Designing a nanobody against hemolysin activation protein

The target is hemolysin activation protein from Enterobacterales, possibly a single domain of it.

Target sequence: MKTKQQWLFQLRKCGTLATLETVAERIEKRLTAEERPTFWLATDHRRAEITMKKLYDTVPANVWRYVK

Starting nanobody (both chains are numbered sequentially): EVQLQASGGGLVQAGGSLRLSCAASGRTSIIHSSAWFRQAPGKEREFVTAIVWIGGSTSYTDSVKGRFTISRDNAKNTVYLEMNSLKPEDTAVYYCATGRLARISALRNEDNYNYWGQGTQVTVSS

All structures and binding outcomes described here are computed predictions, not measurements.

Design 1. Following H32K in CDR1 and R103Q, S105I and D111E in CDR3, the nanobody is predicted to bind more tightly. Lys32 replaces a hydrogen bond to target Glu28 with a salt bridge and still rests against target Trp40. Gln103 keeps the backbone hydrogen bond to target Asp44 and the contact with Trp64, and also packs against Leu41. Ile105 reaches target Trp64, where serine made no steady contact, while Glu111 stays peripheral. Charge pairing and added nonpolar contact plausibly help, though no mutation can be credited alone. This design becomes the template, the best so far, on which further mutations are made.

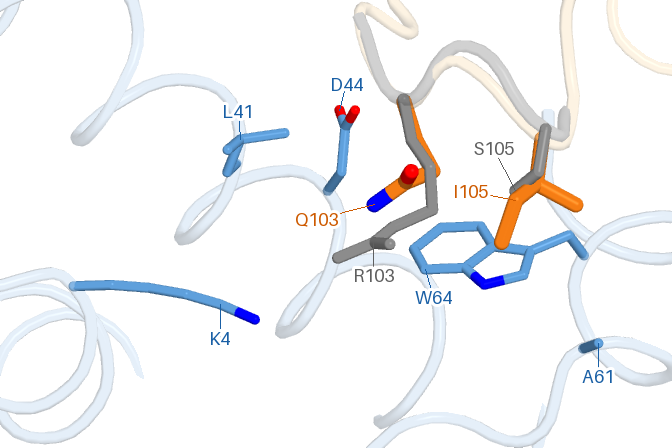
R103Q and S105I near target Leu41, Asp44 and Trp64, with old side chains in gray, new ones in orange and target residues in blue. The close-ups each come from a single predicted structure, whose polar contacts are dashed; the text goes by what most predictions agree on, which may be fewer bonds.

Design 2. With I30W in CDR1, I54R in CDR2, and L101M and N112E in CDR3, the modelled grip on the target is worse. Glu112 loses the hydrogen bonds that Asn112 makes to the backbone of target Trp64 and Val67, and Arg54 brings a positive charge close to target Arg36. Either could outweigh the contact Met101 gains with target Trp64. Trp30 finds no steady partner. The template stays.

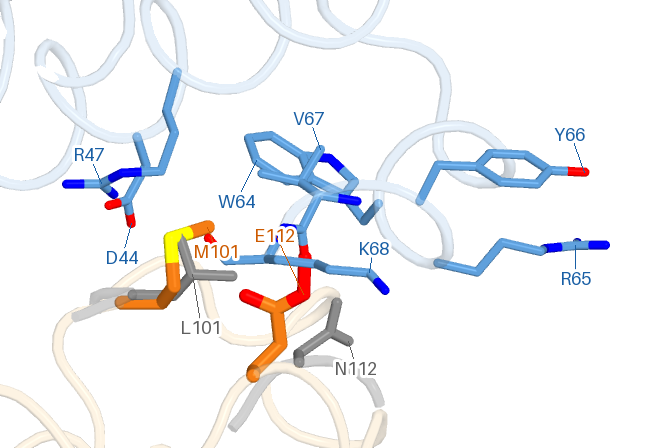
L101M and N112E beside target Asp44, Arg47, Trp64 and Val67.

Design 3. Next come K32V in CDR1 and I105W in CDR3, and predicted binding worsens greatly. No reliable pose emerges, so only the old contacts offer clues. Valine cannot form the salt bridge to target Glu28, and tryptophan may be too bulky for the place Ile105 occupies against target Trp64. Both mutations are discarded.

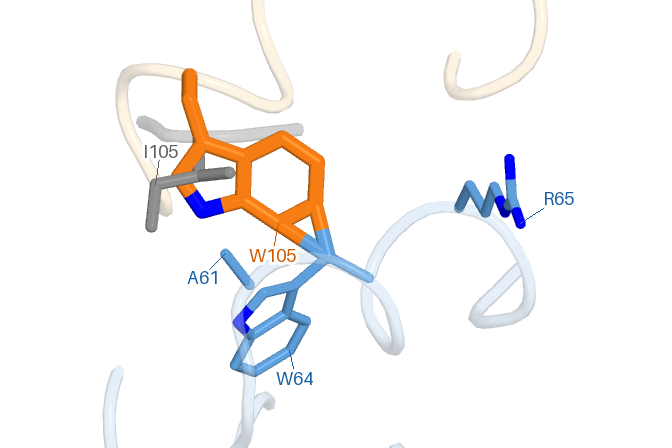
I105W with target Ala61, Trp64 and Arg65.

Design 4. Following I54L in CDR2 and L101V, A102V and A106G in CDR3, the nanobody is expected to bind less tightly. Leu54 adds contacts with target Ala33 and Arg36, and Val102 with Leu41. However, the shorter Val101 no longer reaches target Arg47, and Gly106, lacking a methyl group, only grazes Trp64. Thinner packing by CDR3 may cost more than the new contacts return, and the template is retained.

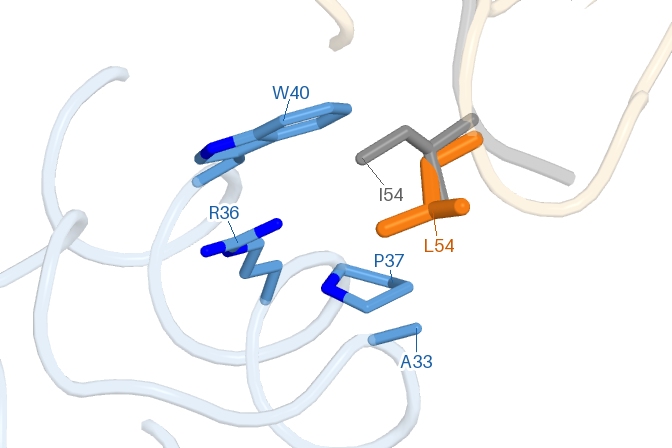
I54L among target Ala33, Arg36, Pro37 and Trp40.

Design 5. With R100Q and L101P in CDR3, the predicted grip is far worse, and the nanobody cannot be placed with confidence. In the template, Arg100 forms a salt bridge with target Glu21, and Leu101 lies against target Asp44, Arg47 and Val67. Proline removes leucine's reach and restricts the backbone, so it may distort the neighboring stretch that hydrogen bonds to Asp44. Neither mutation is kept.

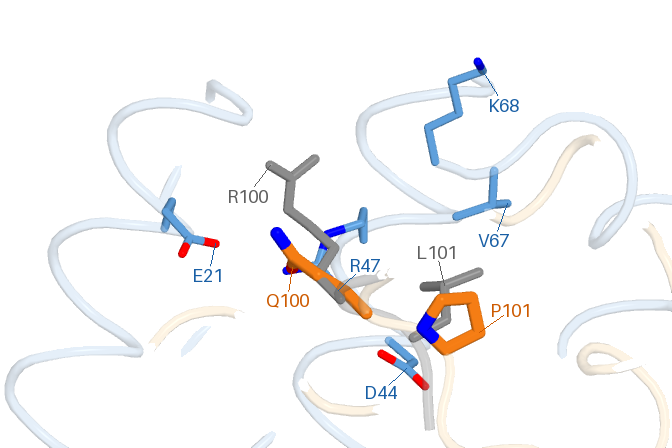
R100Q and L101P, overlaid on the template's pose, near target Glu21, Asp44, Arg47 and Val67.

Design 6. The mutations here are S29M in CDR1 and I105Y in CDR3, and computed binding worsens. Met29 packs against target Glu25, which serine only brushed, and Tyr105 touches target Trp64 just as isoleucine does. These contacts do not explain the decline. The template is unchanged.

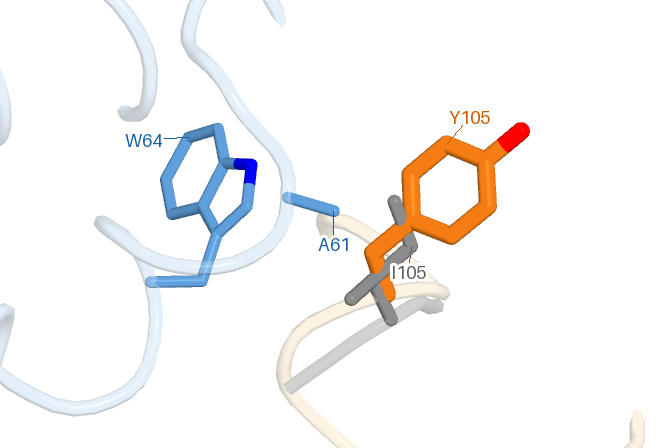
I105Y next to target Ala61 and Trp64.

Design 7. Following R100Q and I105L in CDR3, the nanobody is predicted to bind less tightly. Gln100 gives up the salt bridge to target Glu21 and the packing on Arg47 and Lys68, leaving only a faint contact with Asp44. Leu105 still meets target Trp64, but the nanobody's Asn112 loses its hydrogen bond to that residue's backbone. Glutamine seems to offer little in return for what it removes, and the design is set aside.

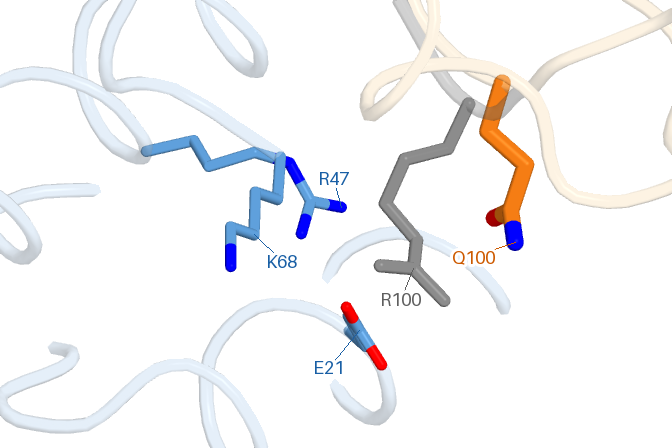
R100Q with target Glu21, Arg47 and Lys68.

Design 8. With I54M in CDR2 and Q103W in CDR3, the modelled grip is much worse. Met54 stays against target Trp40. Trp103 keeps the backbone hydrogen bond to target Asp44 and touches Leu41 and Trp64, but no longer packs against Asp44. That change is small for so large a decline, although a rigid ring may fit poorly among these residues. Both mutations are dropped.

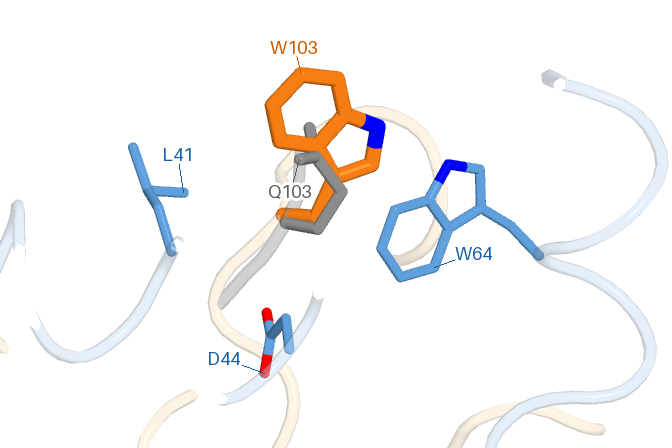
Q103W among target Leu41, Asp44 and Trp64.

Design 9. Pairing S29Y in CDR1 with R100W in CDR3 worsens predicted binding sharply. Tyr29, like serine, scarcely meets target Glu25 and Glu28. Trp100 loses arginine's salt bridge and packing, and only skims target Glu21, Asp44 and Arg47. The large ring apparently fails to settle against the surface, so the template stands.

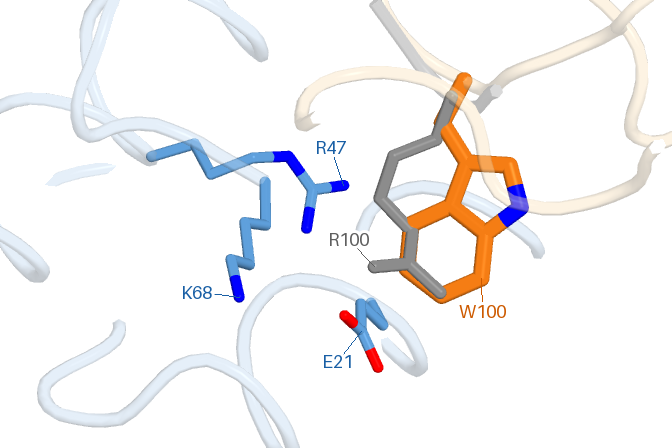
R100W near target Glu21, Arg47 and Lys68.

Design 10. Following Q103I and E111D in CDR3, the nanobody is expected to bind less tightly. Ile103 retains the backbone hydrogen bond to target Asp44 and the contact with Trp64, but stops packing against Leu41 and Asp44. Asp111 gains a backbone hydrogen bond with target Lys68, which seems insufficient compensation. Glutamine's longer, unbranched side chain may fill this site better, and the template keeps it.

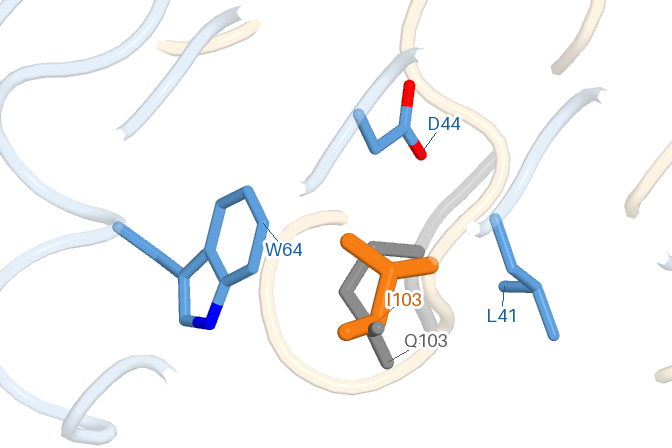
Q103I with target Leu41, Asp44 and Trp64.

Design 11. With K32L in CDR1 and Q103F in CDR3, the computed grip is far worse. There is no trustworthy pose to inspect. Leucine cannot pair with target Glu28, and phenylalanine puts a rigid ring where Gln103 fits among target Leu41, Asp44 and Trp64. Either could be responsible, and neither is carried forward.

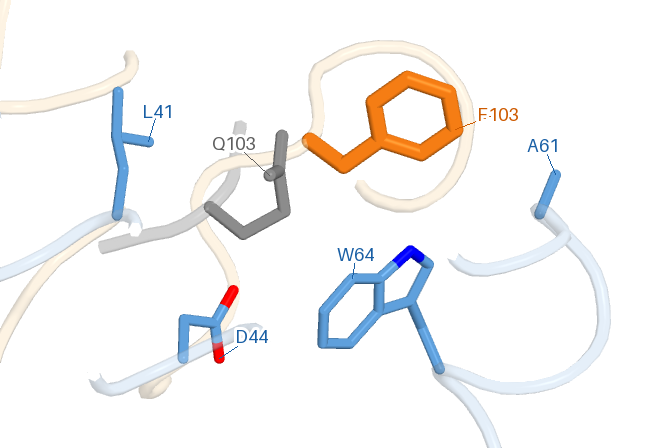
Q103F beside target Leu41, Asp44, Ala61 and Trp64.

Design 12. Now K32T in CDR1 accompanies E111A in CDR3, and predicted binding worsens greatly, again without a dependable pose. Glu111 only brushes target Arg65 and Lys68 in the template, so suspicion falls mainly on position 32. Threonine, like valine and leucine, probably cannot engage target Glu28 as lysine or the original histidine does. The template remains.

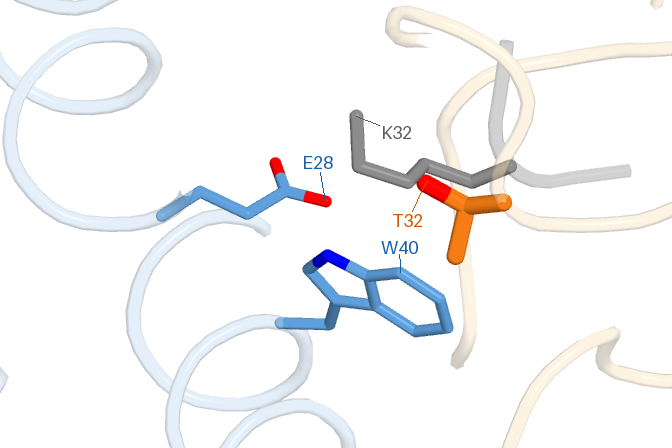
K32T with target Glu28 and Trp40.

Design 13. Following V52S in CDR2 and R100Y in CDR3, the nanobody is predicted to bind far more tightly. Tyr100 gives up the salt bridge to target Glu21 but packs against Arg47 without arginine's like-charge repulsion. Glutamine and tryptophan also removed that charge, yet neither showed this packing, so tyrosine's fit may be what matters. Ser52 withdraws from target Trp40, as does the nanobody's Ala102, and its Trp53 takes up contact there. Its Ile54 also reaches target Leu41, and its Leu101 reaches Trp64. Either mutation could drive the gain, and both enter the new template.

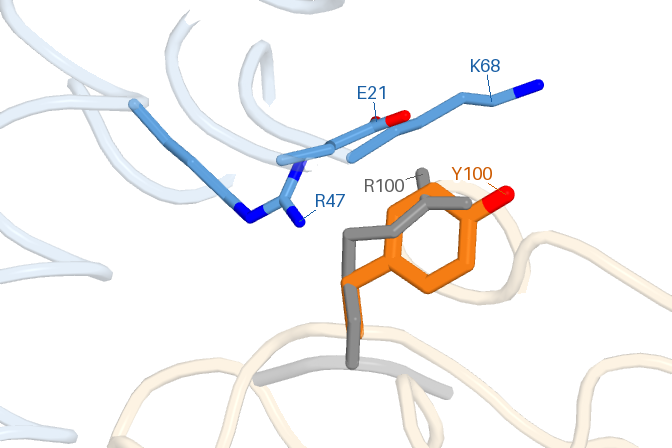
R100Y near target Glu21, Arg47 and Lys68.

Design 14. With R108I and N112S in CDR3, the modelled grip is better. Ser112 preserves asparagine's hydrogen bonds to the backbone of target Trp64 and Val67, and position 108 has no steady target contact before or after. The gains appear elsewhere, with the nanobody's Gln103 packing against target Leu41 and its Asn109 against Arg65, which suggests a subtle reseating of the loop. This design becomes the template.

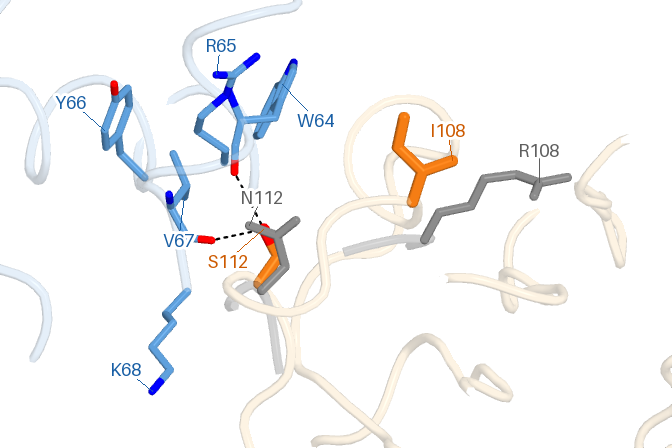
N112S and R108I with target Trp64, Arg65, Val67 and Lys68.

Design 15. The mutations are R27Q in CDR1 and N114D in CDR3, and predicted binding worsens markedly. Neutral Gln27 loses the salt bridge to target Glu25, and Asp114 loses asparagine's faint contact with Lys68. The nanobody's Ser112 also lets go of the backbone of target Trp64 and Val67. Both edges of the interface appear to loosen, and the template is kept.

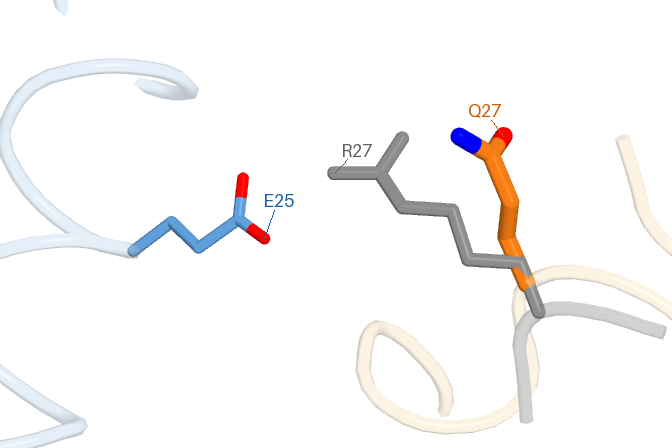
R27Q opposite target Glu25.

Design 16. Following R27K in CDR1 and Y113H in CDR3, the nanobody is expected to bind about as tightly as the template. Lys27 maintains the salt bridge to target Glu25, suggesting that either positive side chain serves. His113, like tyrosine, only grazes target Lys68, while the nanobody's Gln103 slips off Leu41. With no clear gain, the template stays.

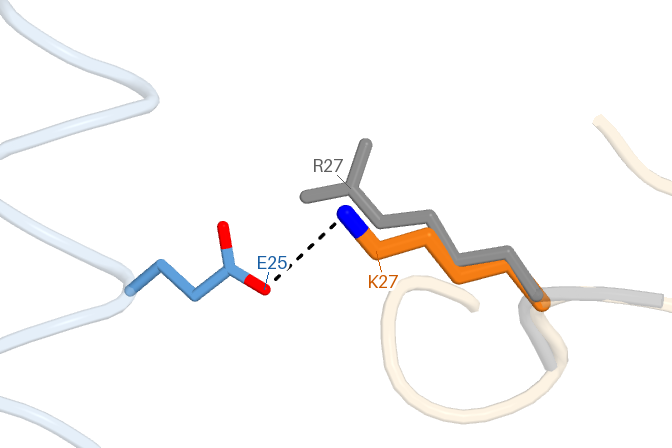
R27K opposite target Glu25.

The best overall is design 14, which carries H32K, V52S, R100Y, R103Q, S105I, R108I, D111E and N112S. It has a confidently modelled interface and is predicted to bind far more tightly than the starting nanobody.

Final sequence: EVQLQASGGGLVQAGGSLRLSCAASGRTSIIKSSAWFRQAPGKEREFVTAISWIGGSTSYTDSVKGRFTISRDNAKNTVYLEMNSLKPEDTAVYYCATGYLAQIIALINEESYNYWGQGTQVTVSS

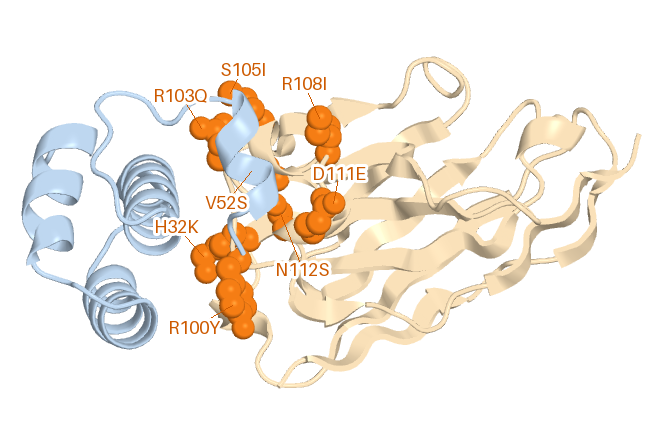
The whole final complex, with the target in pale blue, the nanobody in pale orange and side chains that differ from the start as orange spheres.

Against this target, the predictions favor positive side chains in CDR1: arginine or lysine at 27 facing target Glu25, and lysine at 32 facing Glu28 and Trp40. In CDR2, they favor nonpolar packing by Trp53 and Ile54 around target Pro37, Trp40 and Leu41, alongside a small serine at 52.

CDR3 carries most of the interface. The favored arrangement sets Tyr100 against target Arg47 and Leu101 against Asp44, Trp64 and Val67, while the nanobody's Ala102 and Gln103 make backbone hydrogen bonds to Asp44. Its Gln103, Ile105 and Ala106 surround target Trp64, and its Asn109 rests on Arg65. Position 112 appears to need a small, neutral polar side chain that can hydrogen bond to the target's backbone.

The predictions argue against losing the charge at 27, against valine, leucine or threonine at 32, and against glutamine or tryptophan at 100. They also disfavor proline or valine at 101, aromatic rings at 103 and 105, glycine at 106, arginine at 54 and glutamate at 112. Every mutation was tried in combination, so each of these preferences remains an inference.